Nanobody substitutions against a DUF5318 protein

The target is a DUF5318 domain-containing protein from Geodermatophilaceae: MDYSLHRRAVLADVQAGSTGLFEVCDASPYLTRAARYHGQPTDETCPVCRRERLTMVNYVYGEALGHVAGQAKTDAELARMDAMQEEFSVYAVEVCRGCGWNHLDCSYVLGTEPAPGSSPQRGRQRARGRTATEQR

The starting nanobody, numbered sequentially along its chain, is: EVQLVESGGGLVQAGGSLRLFCAASGFTVSDFAMAWLRQAPGKRREWVALIRIRGSTSYADSVKDRFTISRDNAKNTVSLQMNSLKPEDTAIYFCARIQFQIVELWGQGTQVTVSS

Computed backbone of the complex, before any changes:
Amino acid sequence: MDYSLHRRAVLADVQAGSTGLFEVCDASPYLTRAARYHGQPTDETCPVCRRERLTMVNYVYGEALGHVAGQAKTDAELARMDAMQEEFSVYAVEVCRGCGWNHLDCSYVLGTEPAPGSSPQRGRQRARGRTATEQR
Amino acid sequence: EVQLVESGGGLVQAGGSLRLFCAASGFTVSDFAMAWLRQAPGKRREWVALIRIRGSTSYADSVKDRFTISRDNAKNTVSLQMNSLKPEDTAIYFCARIQFQIVELWGQGTQVTVSS
């Protein structure tokens, strides 16, 4: 699922002044730490501060995960979980380690295929989803 | 281990009041934006109230001036004070954690039923 339209709407509200910078640059201490230790650098510049490149962090969710749900995982950890063949969702989150901008980039499902060497997350599909800004 | 558990729901007469509680475990509520959502039978889930990390609050128009969201950092809870209740407030109420500009985690909900 792809969240690019929601991302564009949030940034438009910030540019128009209807949403404050501090309201969207609200990365928690947990997300900030996850970006430092579990994050992957990207080539994209932060759309708010324009001074730093974004970091991508993966979070995992699913009923089968129990207490692991809501934790950040590295690519190596995701590959191990995928191989266990229990379905779970991955939330790929962009975060600026400088200003605290963060947004859900996409979500996809792993652990559904029994074959080793299954397609990596690069085959994930972009789609619209529900977001926190719809709750204003 | 990360969990949200709602409580305080029940049956109440129109015009009455009720206070909902949300206990968080595995994280500190003041580190996140927190919200209450509700879902009436046969209807879409709708947001009700939001408290942001810095403490500012927002409410749906239908509950403004009747409902108050607050948090208690010592007890690690979020609460919703509901006054002047109406039959249309009947719903399952969910506590939610907001991350990444989305509802990232929510609990099982607590039923509120307002009789006329």

Every structure and binding outcome here is a prediction from a scored model of the interface, not a measurement.

1. Problem: In the binder's CDR1, G26 has no steady target contact and F27 grazes target Y30. What does G26V/F27W do? Solution: It is superior by the score and becomes the incumbent, the design to beat. Neither new residue holds a contact, but the pose shifts and binder Q101 gains a backbone hydrogen bond to target H6, so the benefit may be indirect.

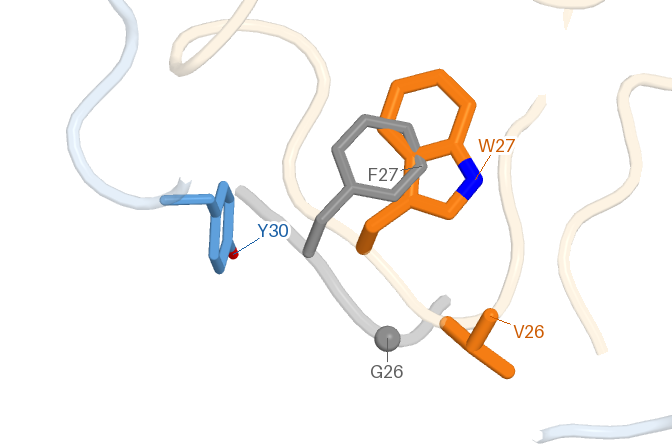
G26V/F27W near target Y30, with old side chains gray, new ones orange and target residues blue. The close-ups each come from a single predicted structure, whose polar contacts are dashed; the text counts only contacts that most of the models share.

2. Problem: In CDR3, binder I98 has no steady contact, while Q101 hydrogen-bonds to target H6, V24, D26 and N102 and rests against H103. How does I98V/Q101N fare? Solution: It is far inferior by the score, with no reliable pose. Asparagine keeps the amide but may be too short to reach those partners.

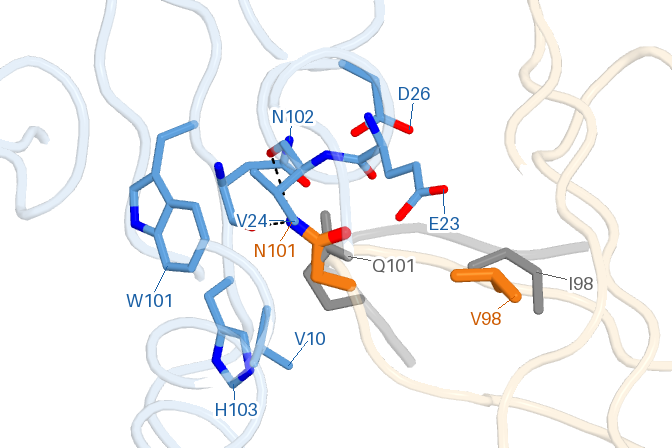
I98V/Q101N with target V24, D26, N102 and H103.

3. Problem: In CDR2, binder I53 brushes target D26 and S28, and S58 has no steady contact. What follows from I53V/S58T? Solution: The score rates it superior, and it is carried forward. V53 only brushes D26, and T58 stays free. As the pose shifts, binder W27 settles against target Y30 and the binder's T28 backbone hydrogen-bonds to that tyrosine, perhaps outweighing the lost bond from Q101 to target D26.

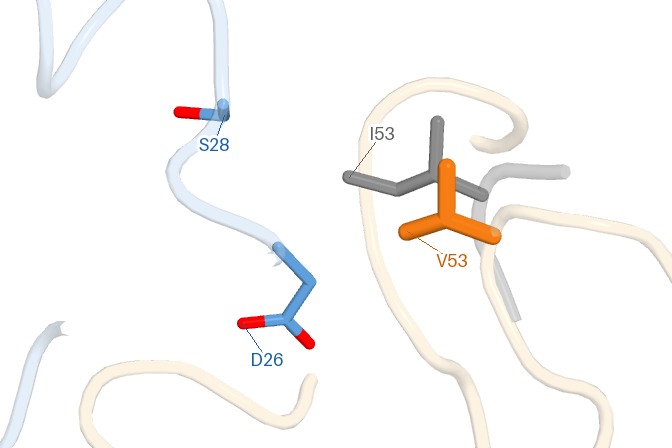
I53V with target D26 and S28.

4. Problem: Binder T28 in CDR1 now hydrogen-bonds to target Y30 through its backbone. Does T28D matter? Solution: The two are about level by the score, so the incumbent stays. The pose shifts and D28 merely grazes Y30, suggesting that this bond is dispensable.

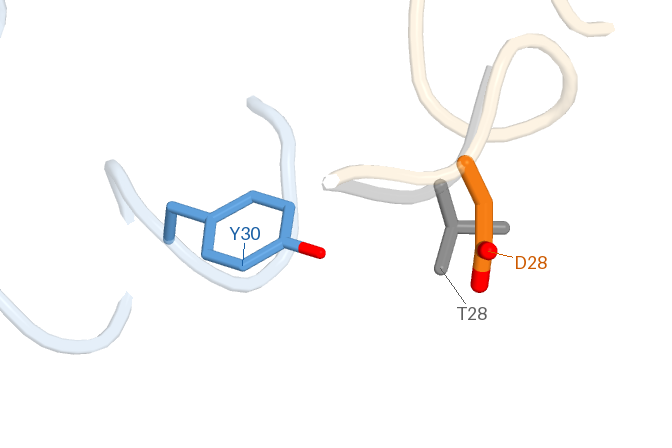
T28D beside target Y30.

5. Problem: Binder Q101 hydrogen-bonds to the backbone of target V24 and N102, while binder I102 lies against target Y91 and L104. What about Q101T/I102K? Solution: By the score it is far inferior, and no dependable pose emerges. Threonine shortens the reach and lysine brings charge to a hydrophobic contact; either could be responsible.

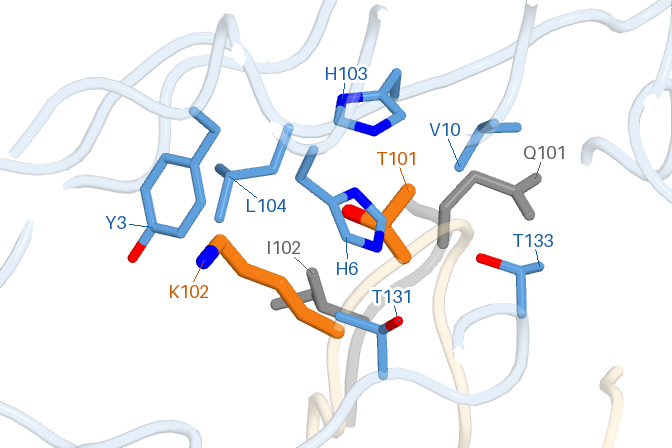
Q101T/I102K with target H6, H103 and L104.

6. Problem: Binder Y59 in CDR2 has no steady contact, whereas Q101 adds contacts with target V24 and H103 to its hydrogen bonds. Where does Y59E/Q101S land? Solution: It proves far inferior by the score, without a trustworthy pose. Serine probably cannot span the same gap, though its effect is not isolated.

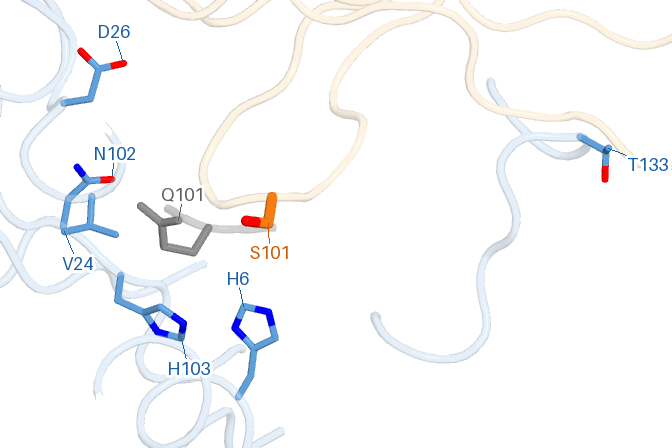
Q101S with target V24, D26, N102 and H103.

7. Problem: Binder Q101 bridges target V24 and N102, and E104, also in CDR3, rests on target Y61 and hydrogen-bonds to it. What happens when Q101N/E104D shortens each by one carbon? Solution: The score finds it far inferior, and the pose is uncertain. Both functional groups survive, which points to length as the difficulty at one or both sites.

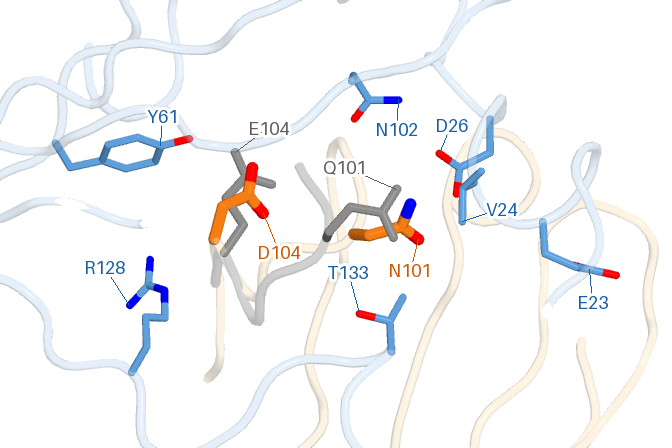
Q101N/E104D with target V24, Y61 and N102.

8. Problem: Binder Y59 makes no lasting contact with the target. What does Y59H alone do? Solution: It is comparable by the score and is not kept. H59 also stays free, which may explain the tolerance. Binder S56 gains a hydrogen bond to target E23, without evident benefit.

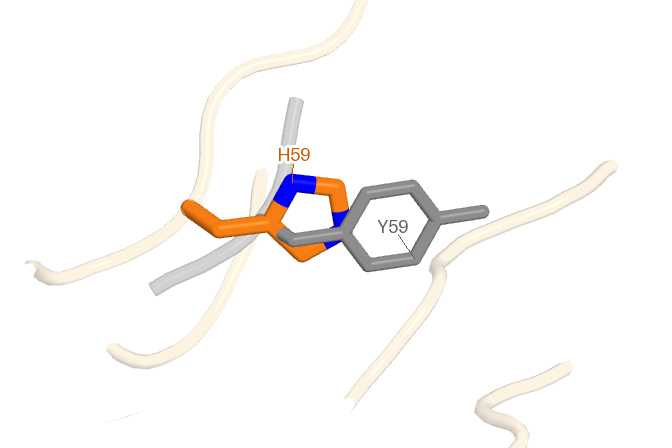
Y59H, with no target residue close enough to draw.

9. Problem: Binder F100 in CDR3 nestles among target L31, Y59, V93, H103 and L104, with its backbone hydrogen-bonded to N102 and L104. Binder V103 has no steady contact. How does F100S/V103W compare? Solution: It is far inferior by the score and adopts a different pose. S100 just grazes V93, while W103 meets target Y3, H6 and L104. These contacts apparently cannot replace a ring in the largely hydrophobic pocket.

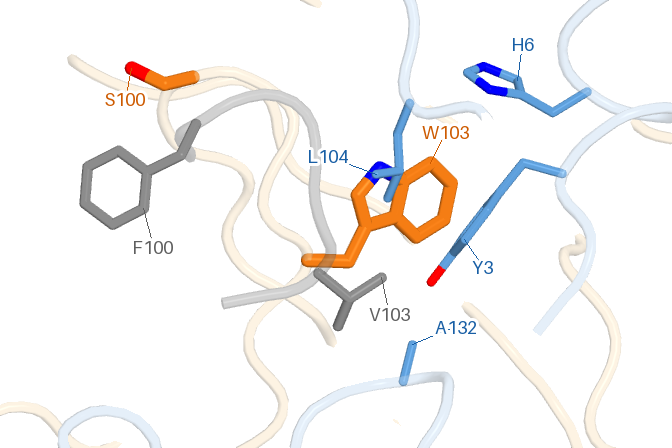
F100S/V103W with target Y3, H6 and L104.

10. Problem: Binder L50 in CDR2 has no steady contact, and F100 occupies that pocket. What comes of L50R/F100M? Solution: The score places it as far inferior, and the model finds no convincing pose. Methionine is hydrophobic but lacks a flat, rigid ring, which may matter; the arginine could also contribute.

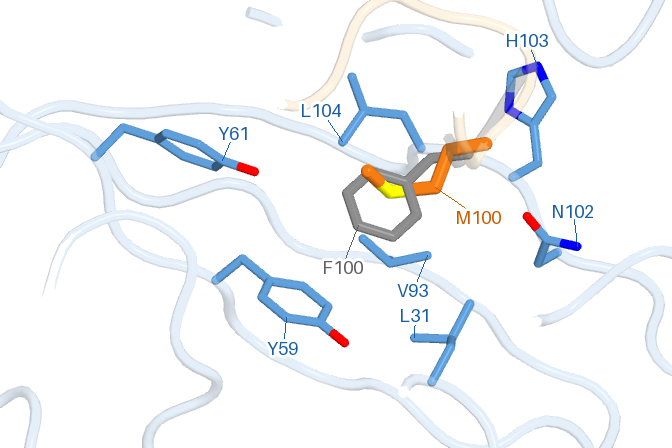
F100M with target L31, Y59, V93, H103 and L104.

11. Problem: Binder D31 in CDR1 lies against target P29 and Y30, and F100 sits in its pocket. What is the effect of D31N/F100E? Solution: This pair is far inferior by the score. In a different pose, N31 has no steady contact and E100 trades the pocket for a hydrogen bond to target S28. The cost of burying a carboxylate is a plausible cause.

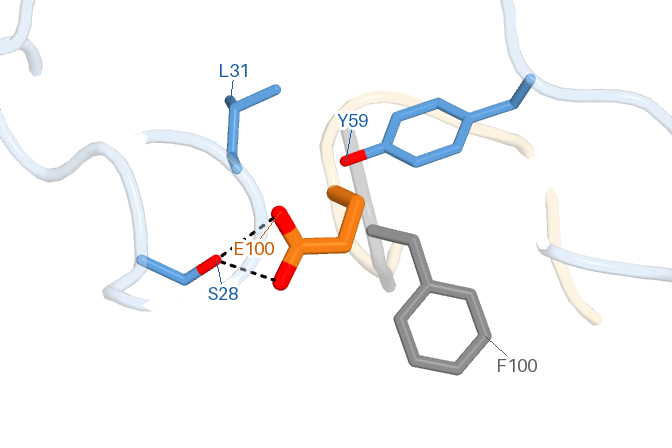
F100E with target S28, L31 and Y59.

12. Problem: Binder Q101 reaches the backbone of target V24 and N102 and touches H103. What does Q101N do by itself? Solution: It is far inferior by the score. The pose shifts, and N101 loses those contacts, resting on target H6 instead. Glutamine's extra carbon seems necessary to deliver the amide, and this substitution could account for rounds 2 and 7.

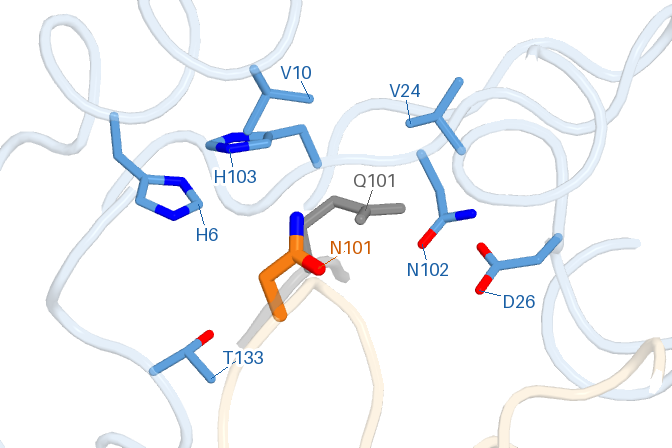
Q101N with target H6, V24, N102 and H103.

13. Problem: Binder D31 presents a small, charged side chain to target P29 and Y30. How does D31Y do? Solution: Superior by the score, it becomes the incumbent. The pose shifts, with Y31 touching the same two residues. An aromatic face probably suits proline and tyrosine rings better than a carboxylate does.

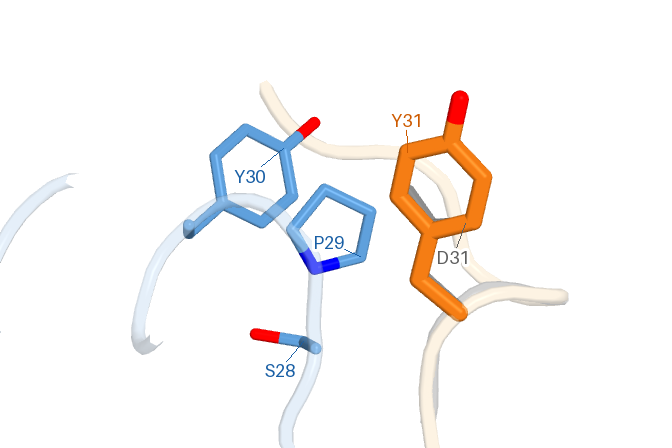
D31Y with target S28, P29 and Y30.

14. Problem: Binder Q101 hydrogen-bonds to target H6, V24 and N102, and L105 in CDR3 now leans on target Y61. What does Q101G/L105F bring? Solution: The result is far inferior by the score. The binder sits differently, with G101 grazing target Q135 and F105 holding no contact. Losing the amide is the likelier cause, given round 12.

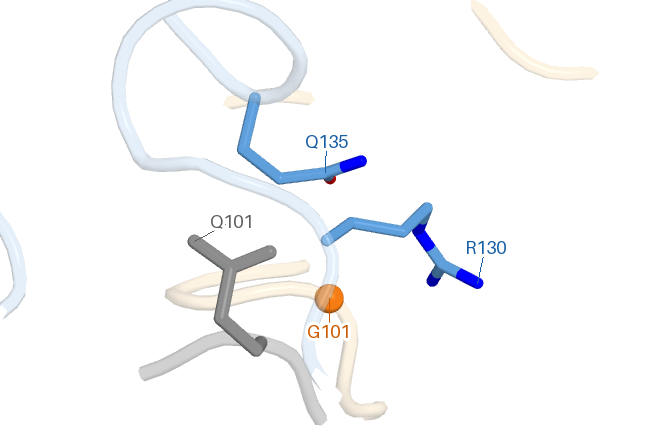
Q101G with target R130 and Q135.

15. Problem: In CDR2, binder R54 rests on target F22, and S56 hydrogen-bonds to target E23. What about R54L/S56F? Solution: The score is roughly unchanged, and the incumbent remains. In a shifted pose, L54 still meets F22 while F56 has no steady contact. Nonpolar contact may suffice at F22, and the serine's bond appears optional.

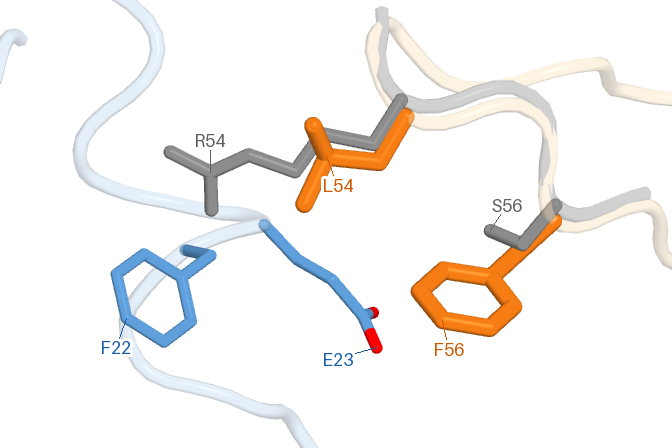
R54L/S56F with target F22 and E23.

16. Problem: Binder F100 contacts both aliphatic and aromatic target residues, including L31, V93 and Y59. How does F100L fare? Solution: On its own it is far inferior by the score, leaving no reliable pose. Hydrophobicity alone seems insufficient, as the smaller, branched leucine probably fits the pocket poorly.

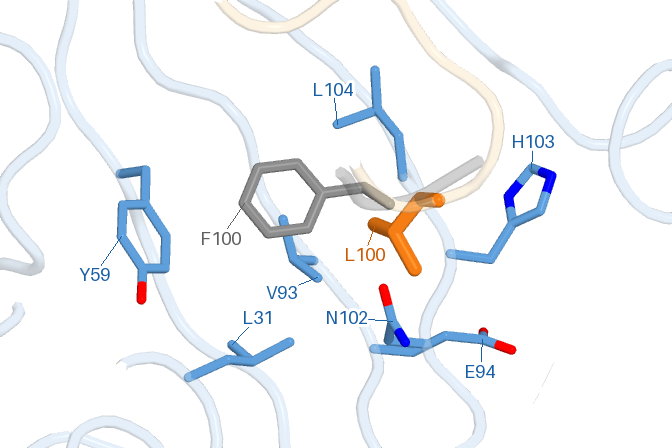
F100L with target L31, Y59, V93, H103 and L104.

17. Problem: Binder Y31 covers target P29 and Y30, and F100 fills the pocket beside target L31. What happens when Y31W/F100W enlarges both rings? Solution: The variant is far inferior by the score. W31 retains its partners. W100 keeps the backbone bonds and gains target Y61 and Y91, but loses L31. Binder Q101 also stops resting on target V24, and L105 leaves Y61. The larger ring at 100 may disturb its neighbors, although neither substitution is tested alone.

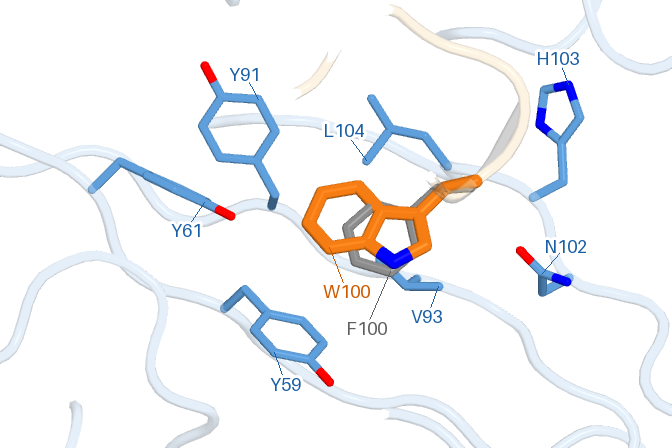
F100W with target Y59, Y61, Y91, V93 and L104.

The best design comes from round 13 and carries G26V/F27W/D31Y/I53V/S58T. It is far superior to the start by the score, with a confidently predicted interface: EVQLVESGGGLVQAGGSLRLFCAASVWTVSYFAMAWLRQAPGKRREWVALIRVRGSTTYADSVKDRFTISRDNAKNTVSLQMNSLKPEDTAIYFCARIQFQIVELWGQGTQVTVSS

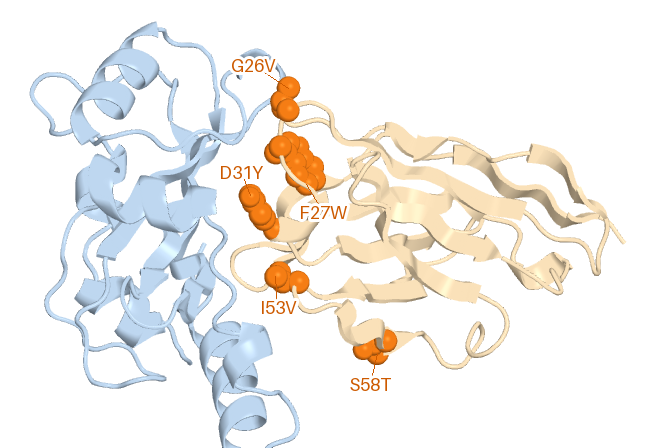
The final complex, with the target pale blue, the binder pale orange and side chains that differ from the start as orange spheres.

The predictions favor a binder anchored by CDR3. Position 100 wants phenylalanine among target L31, Y59, V93, H103 and L104, with backbone hydrogen bonds to N102 and L104. Position 101 wants glutamine, long enough to reach the backbone of target V24 and N102. Binder I102 against target Y91, and E104 and L105 against target Y61, are worth keeping, though none is tested alone.

In CDR1, the models favor aromatic side chains around target P29 and Y30, most clearly tyrosine at 31, supported by binder W27 and F32. In CDR2, binder R52 forms a salt bridge with target E23, while 54, 56 and 59 tolerate some change. Avoid shortening Q101 or replacing F100, since every variant that does either is predicted to bind far worse.